# A minibinder against a Variovorax NTF2 family protein, mutation by mutation

A phenylalanine projected from a helix at the binding site, offering an aromatic ring between acidic neighbours. It belonged to the target, a nuclear transport factor 2 (NTF2) family protein from Variovorax. Every structure and binding outcome here was computed, and none was measured.

Target, possibly one domain of the protein: MEQQTSDMACSRDAYEGVFALVDVYFQSIYTGNAEALRSTFDPKCRLFADVDGSRYEKSVDEYVQGVANRKSPRGLGEPFRMQAIGVEVLGAIALVRTRQLMLGFDYRDYLTLVRRDGQWLIASKTFVNVASAESSASPAR

Starting binder, 92 residues: MKKKTVKKIIKLVRKVAKREEDNEDVADAIEELYEALDELEEVVDDSDDDDDEEDQEEIRNLLVTIYFILRRNKDNPAFQAAASAVMDVLFQ

The two are predicted to dock like this:
């Protein structure tokens, strides 16, 4: 077991692979490209959120269909405002935190990733929209 | 991560952003870079100690953000060179 040498080289290459996956993930959402978006997910991935007290739980197919059935940020002429804001890699698993300002929302994702057969895939996604309270914060309106 | 090392990378990325400021292909990225760089510089300047885990985590997260902005612009050689430099700092 040559863990020390393999871990160092794998760690840098692993980060590059994770960022390449996240690139496809963001561009697919930005353009509304359902097939490219599906390709970033493990087919068995589940998506979870708590949307204003309502439980959100969807399969990849349901999520991707939702993306395909709405106007994309690119189609609406929005600037691209998506980035990773935290990445941690440990061997063949990773955590990615993202921010996506799009469609009037400020989304934060927690993505867990696995590497399977040399390919990084999203194994779970949880997310929230954090912009919902801003209109109530102006005291002298 | 050493305060001096982070300050050097901030200067490098600012120099790249200024050099490319008239390049319309990266105009949005430059705006995003200035925002992230300003925040990173503030964290570094307010940091009392290189050993504060909370400050180091925030510094690392901001460097990841900067790296991603640079990397995303694959056709810009200056951005790709800067991304490589940021990655080197993240793993040194």
């Amino acid at each position: 077991m040559e863990q020390q040498t393999s871990d160092m080289a794998c760690s840098r290459d692993a980060y590059e692979g994770v960022f390449a996956l996240v690139d496809v993930y963001f561009q697919s959402i930005y353009t509304g490209n359902a097939e490219a978006l599906r390709s970033t997910f493990d087919p068995k991935c589940r998506l979870f959120a708590d949307v204003d007290g309502s439980r959100y739980e969807k399969s990849v197919d349901e999520y991707v269909q939702g993306v395909a059935n709405r106007k994309s940020p690119r189609g609406l002429g929005e600037p691209f405002r998506m980035q990773a804001i935290g990445v941690e890699v440990l061997g063949a698993i990773a955590l990615v935190r993202t921010r996506q300002l799009m469609l009037g929302f400020d989304y934060r994702d927690y993505l867990t990733l696995v590497r399977r057969d040399g390919q990084w895939l999203i194994a779970s996604k949880t997310f929230v929209n954090v912009a919902s309270a801003e209109s109530s914060a102006s005291p002298a309106r | 991560m050493k305060k001096k090392t982070v300050k050097k990378i901030i200067k490098l990325v600012r120099k790249v952003a200024k050099r490319e400021e008239d390049n319309e292909d990266v105009a949005d990225a430059i705006e995003e870079l200035y925002e992230a760089l300003d925040e990173l510089e503030e964290v570094v300047d307010d940091s009392d100690d290189d050993d504060d885990e909370e400050d180091q985590e925030e510094i690392r997260n901001l460097l990841v953000t900067i790296y991603f902005i640079l990397r995303r612009n694959k056709d810009n050689p200056a951005f790709q060179a800067a991304a490589s430099a940021v990655m080197d700092v993240l793993f040194q």

That phenylalanine was target F19. In the starting model, binder V64, Y67, F68 and R71 on helix 3 gathered around it, along with M87 on helix 4, while binder helix 2 reached target R81. Each mutant of the binder was built on the best design so far, the incumbent, and compared with it.

## F68L

Swapping in F68L left the design a roughly equal binder in the prediction. The phenylalanine had spanned target F19, V22, D23, F26, Q83 and A84, whereas leucine reached only F19. The ring's broad coverage was apparently dispensable, but with no gain, the starting design stayed.

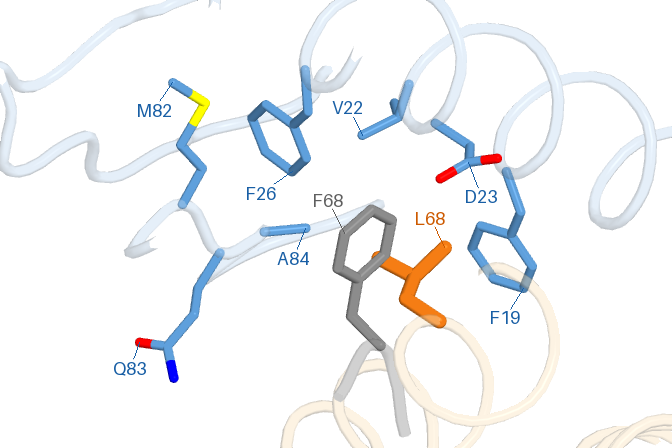
F68L beside target F19, V22 and F26, with the old side chain gray, the new one orange and target residues blue. Each close-up shows one of several predicted models, with close polar atoms joined by dashes; a bond that most other predictions lack is treated as absent in the text.

## N61Q/M87Q/D88H

Relative to the incumbent, N61Q/M87Q/D88H made a poorer predicted binder. Binder N61 had hydrogen-bonded to target R97, M87 had rested against target R12 and F19, and D88 had formed a salt bridge with R12. The mutant could not be placed reliably, though losing a nonpolar contact and a charge pair was a plausible cause.

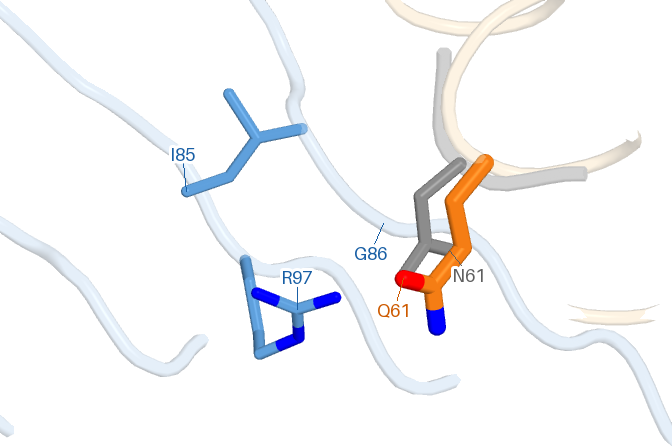
N61Q near target I85, G86 and R97.

## N61L/F68Y/R71P

Under N61L/F68Y/R71P, the modelled interface became weaker. No dependable structure emerged, but leucine could not keep the hydrogen bond to target R97, nor proline the salt bridges from binder R71 to target E16 and D23. Proline, lacking a backbone amide hydrogen, may also have disturbed helix 3.

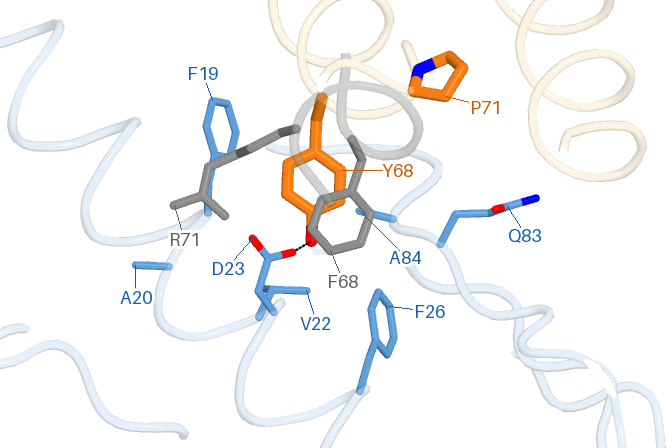
F68Y and R71P near target F19, D23 and F26.

## V64A/Y67R/F91R

Swapping in V64A/Y67R/F91R left a far weaker predicted binder, with no trustworthy placement. Binder V64 and Y67 had covered target F19, and F91 on helix 4 had leaned on target Y15. Shrinking the valine and replacing the aromatics with charges probably stripped away useful nonpolar surface.

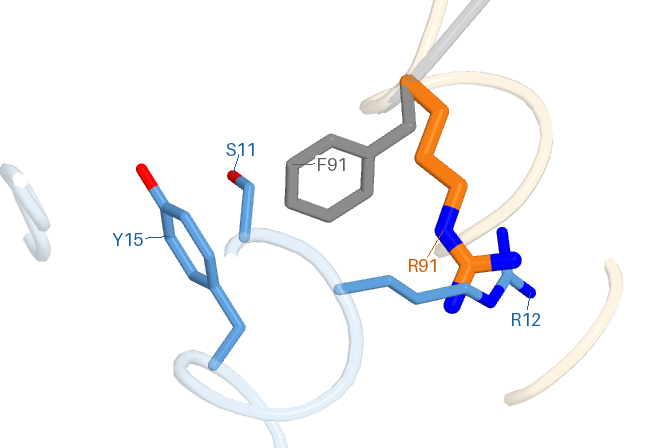
F91R near target S11, R12 and Y15, with the mutant laid onto the incumbent's pose.

## N61D/Y67E/R71V

Relative to the incumbent, N61D/Y67E/R71V made a roughly equivalent predicted binder and was not kept. Binder D61 formed a salt bridge with target R97, and E67 still touched target F19. However, V71 made no steady contact, and binder K74 lost its pairing with target D23. Gains and losses may have cancelled.

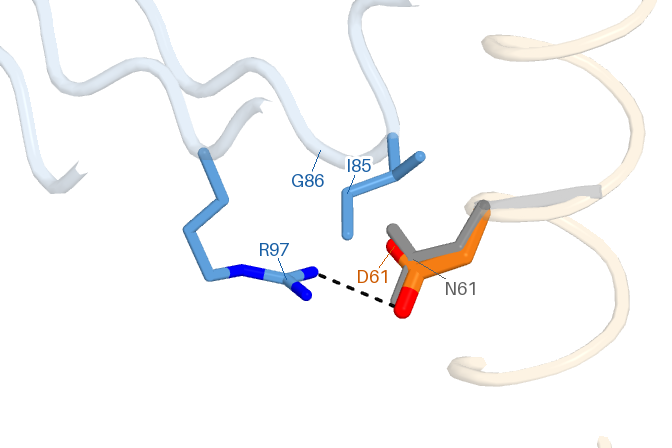
N61D near target I85, G86 and R97.

## R60K/D88N/F91W

Under R60K/D88N/F91W, the computed interface became weaker, and its geometry was uncertain. Binder R60, on helix 3, and F91 had both engaged target Y15, where a shorter base or larger ring may have fitted less well. Neutral asparagine also removed the charge that had paired with target R12.

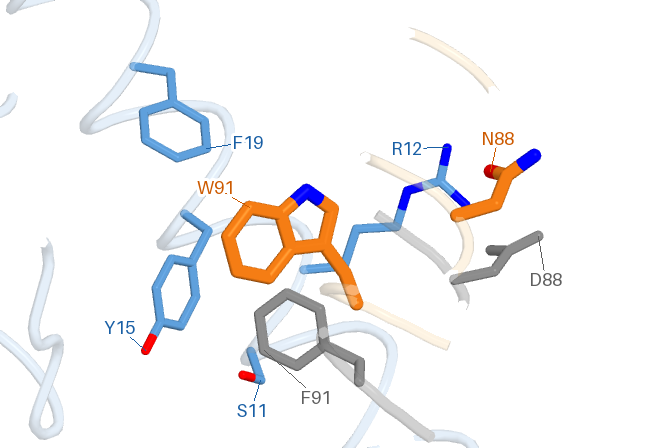
F91W and D88N near target R12, Y15 and F19.

## N61D/V64I/M87L

Swapping in N61D/V64I/M87L left a far stronger predicted binder, which became the incumbent. Binder D61 turned the hydrogen bond to target R97 into a salt bridge. The larger I64 kept target V87 and exchanged F19 for A84, while binder L87 added target E16 to the methionine's contacts.

Some polar links disappeared, including those from binder Y67 and R71 to target E16. Charge pairing and a better nonpolar fit may have outweighed them, but no single mutation could be credited.

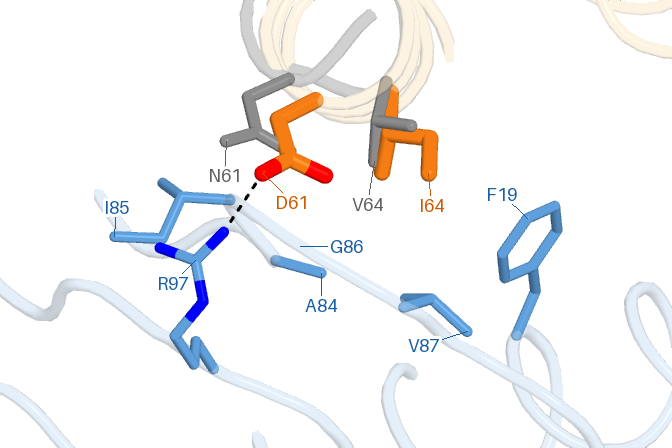
N61D and V64I near target F19, A84, V87 and R97.

## Y67M/F68Q/D88V

Relative to the new incumbent, Y67M/F68Q/D88V made a far poorer predicted binder that could not be positioned with confidence. A polar glutamine probably suited the surface around target F19, V22 and F26 badly. The mutant also gave up the tyrosine ring against target F19 and the charge opposite R12.

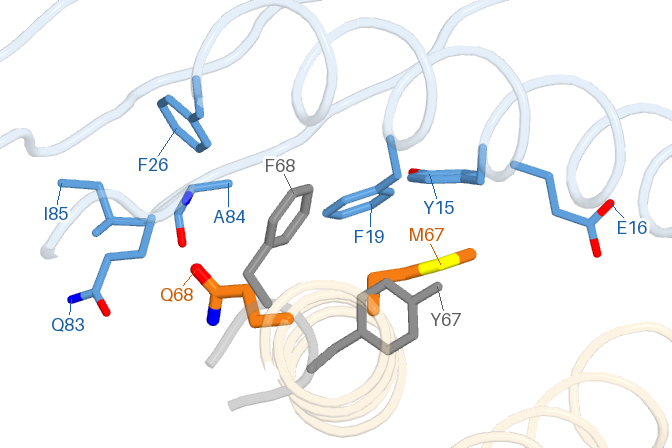
F68Q and Y67M near target E16, F19 and F26.

## T65F

Under T65F, the predicted interface became far weaker. The threonine, on helix 3, had only grazed target Q83, A84 and I85. The mutant gave no reliable structure, but a bulky ring probably could not fit so near that strand. Light contact was no guarantee of spare room.

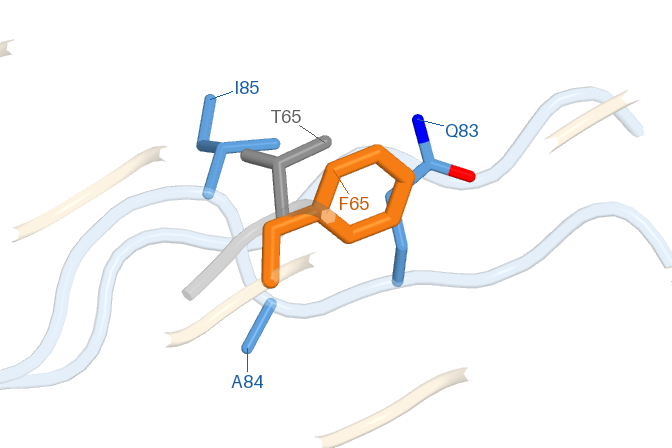
T65F beside target Q83, A84 and I85.

## E32K/R60G/D88S

Swapping in E32K/R60G/D88S left a far weaker predicted binder of uncertain placement. Binder E32, on helix 2, had paired with target R81, which lysine would be expected to repel. Serine removed the charge facing target R12, and glycine may have loosened helix 3.

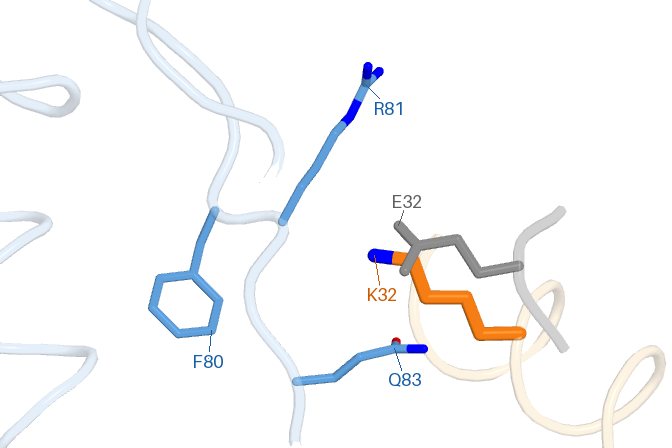
E32K near target F80, R81 and Q83.

## D28N/E32K/R60L

Relative to the incumbent, D28N/E32K/R60L made a far poorer predicted binder, again without a dependable structure. Binder D28, on helix 2, had lain against target P79, and R60 had brushed target Y15. The repeated charge reversal beside target R81 was a suspect, although both mutants carrying it also replaced binder R60.

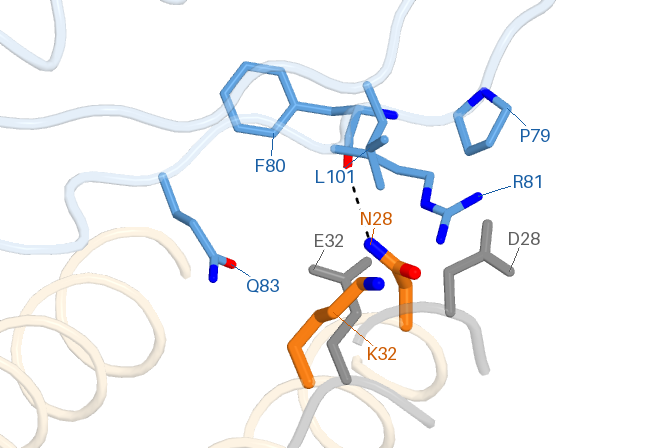
E32K and D28N near target P79, F80 and R81.

## Y67L/F68Y/D88G

Under Y67L/F68Y/D88G, the modelled interface became weaker. Binder L67 still met target F19, and Y68 kept the phenylalanine's contacts while adding a hydrogen bond to target D23. Glycine, however, lost the salt bridge to target R12 and may have destabilized helix 4. New hydrogen bonds did not ensure a better design.

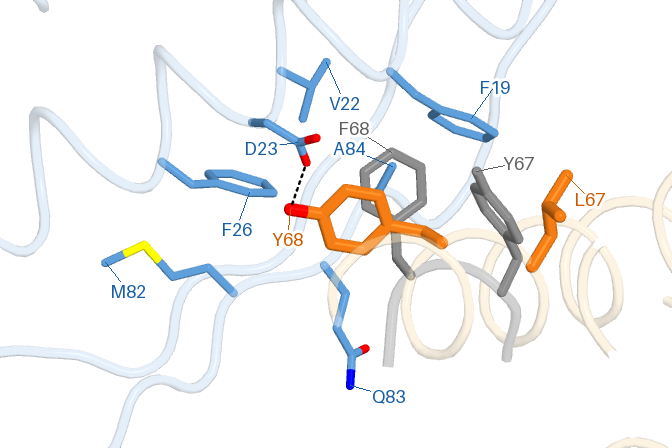
F68Y and Y67L near target F19, D23 and F26.

## R72E

Swapping in R72E left an about equally good predicted binder, so the incumbent stayed. Both side chains at this helix 3 position lay against target F80. Glutamate traded a hydrogen bond with the F80 backbone for one with target Q27 and sat near the like charge of target D23, apparently at little net cost.

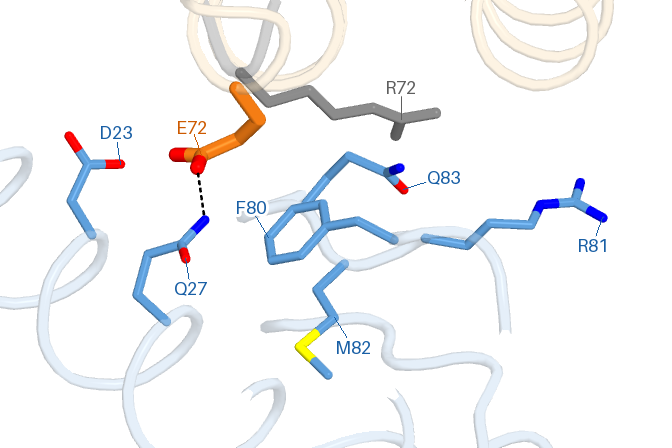
R72E near target D23, Q27 and F80.

## E32M

Relative to the incumbent, E32M made a better predicted binder and was carried forward. Methionine gave up the salt bridge to target R81 and settled against F80, R81 and Q83. Binder D28 also gained contact with target F80, including a backbone hydrogen bond. This lone mutation suggested that covering the ring and the nonpolar stems of its neighbours was worth more than the charge pair.

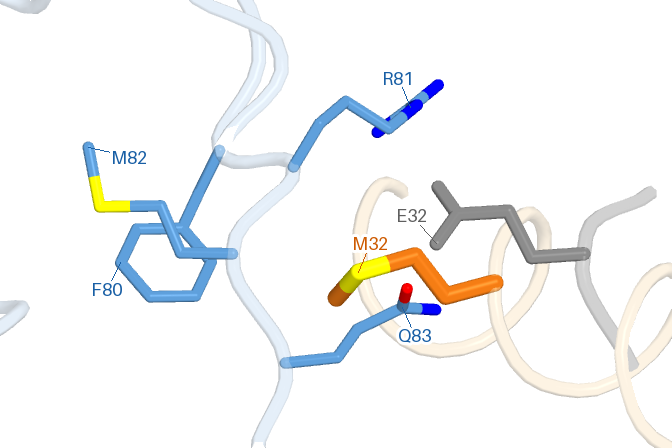
E32M near target F80, R81 and Q83.

## M32N/I64L/F68V

Under M32N/I64L/F68V, the computed interface became far weaker. Asparagine replaced methionine's packing with hydrogen bonds to the same target residues. Binder L64 lost target V87, and V68 reached only target F19. Thinning nonpolar contact in several places at once probably cost more than the polar links returned.

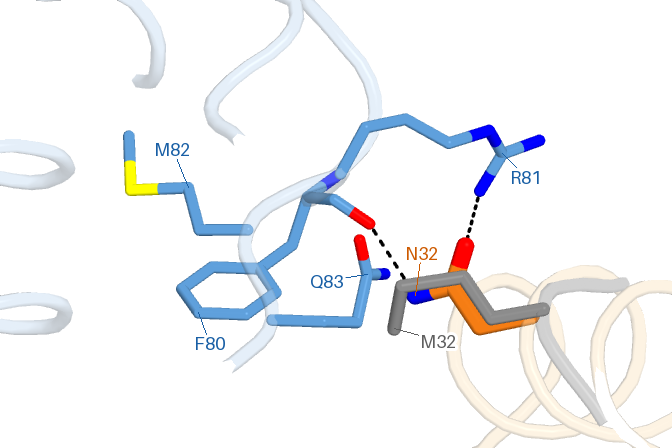
M32N near target F80, R81 and Q83.

## L87V

Swapping in L87V left predicted binding about the same, and leucine was retained. In this background both side chains rested on target R12, so the smaller one seemed sufficient.

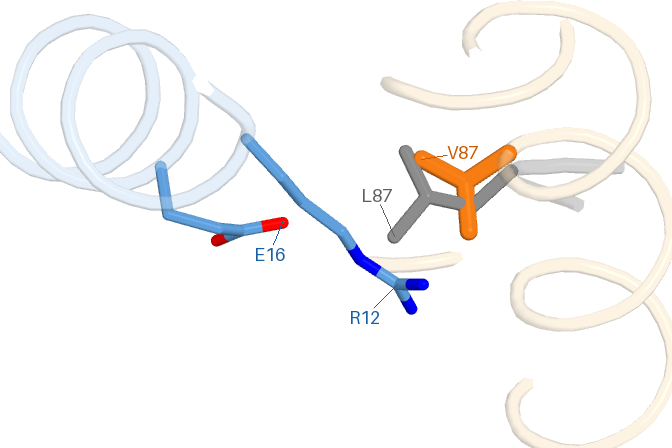
L87V near target R12 and E16.

## E57R/F68L/S84Q

Relative to the incumbent, E57R/F68L/S84Q made a better predicted binder and was adopted. Binder R57 on helix 3 and Q84 on helix 4 just reached target E88 and R12, respectively, where their predecessors had made no steady contact. Binder L68 again touched only target F19, while R71 gained a salt bridge to target D23.

F68L had been neutral alone, though in a different background. Replacing an acid with a base near target E88 may have helped, but the contacts did not clearly explain the gain.

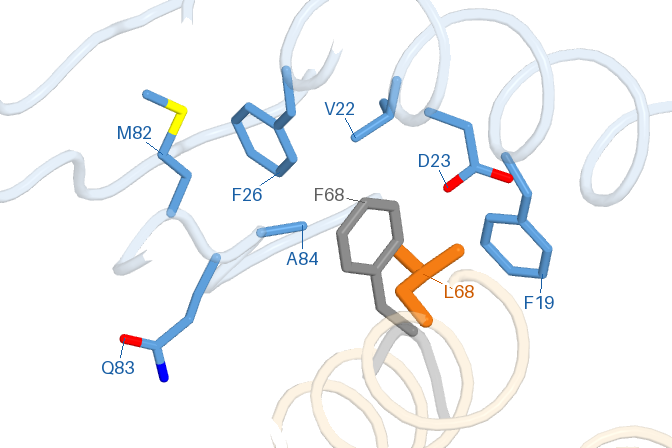
F68L near target F19, V22, D23 and F26.

## What the target wanted from a binder

The best design carried E32M/E57R/N61D/V64I/F68L/S84Q/M87L. It was predicted to bind far better than the start, with a confidently modelled interface.

Final binder: MKKKTVKKIIKLVRKVAKREEDNEDVADAIEMLYEALDELEEVVDDSDDDDDEEDQREIRDLLITIYLILRRNKDNPAFQAAAQAVLDVLFQ

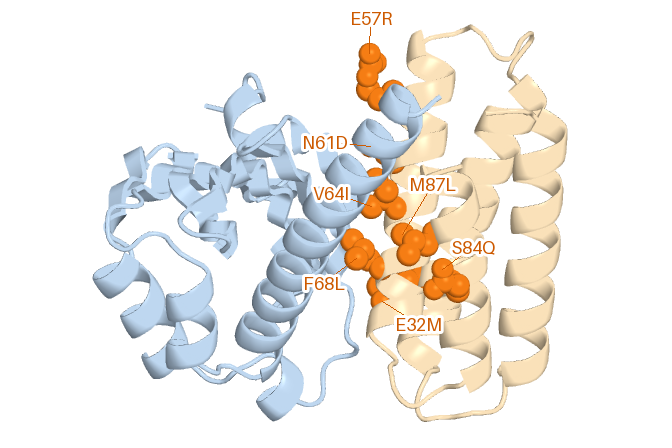
The final complex, with the target pale blue, the binder pale orange and side chains differing from the start as orange spheres.

The predictions favored a nonpolar face on binder helix 3 over target F19 and V87, with isoleucine at 64 and leucine or phenylalanine at 68. Binder Y67 and R71 joined this patch, though one mutant replaced both without net loss. Position 65 appeared to need a small side chain beside the target strand. On the flanks, the models favored methionine at 32 against target F80, R81 and Q83, and an aliphatic residue at 87 against target R12, with binder F91 retained on target Y15.

Complementary charges ringed this core: binder D61 met target R97, R71 met target D23, and E31 and E35 met target R81. Every mutant replacing binder R60, D88 or F91 fared worse, making them prudent to keep, although none was changed alone and D88 was not among the final contacts.

The clearest thing to avoid was a bulky ring at binder position 65. Less certainly, because they came with other mutations, the predictions disfavored lysine or asparagine at 32, glutamine, valine or tyrosine at 68, and proline or glycine within the contacting helices.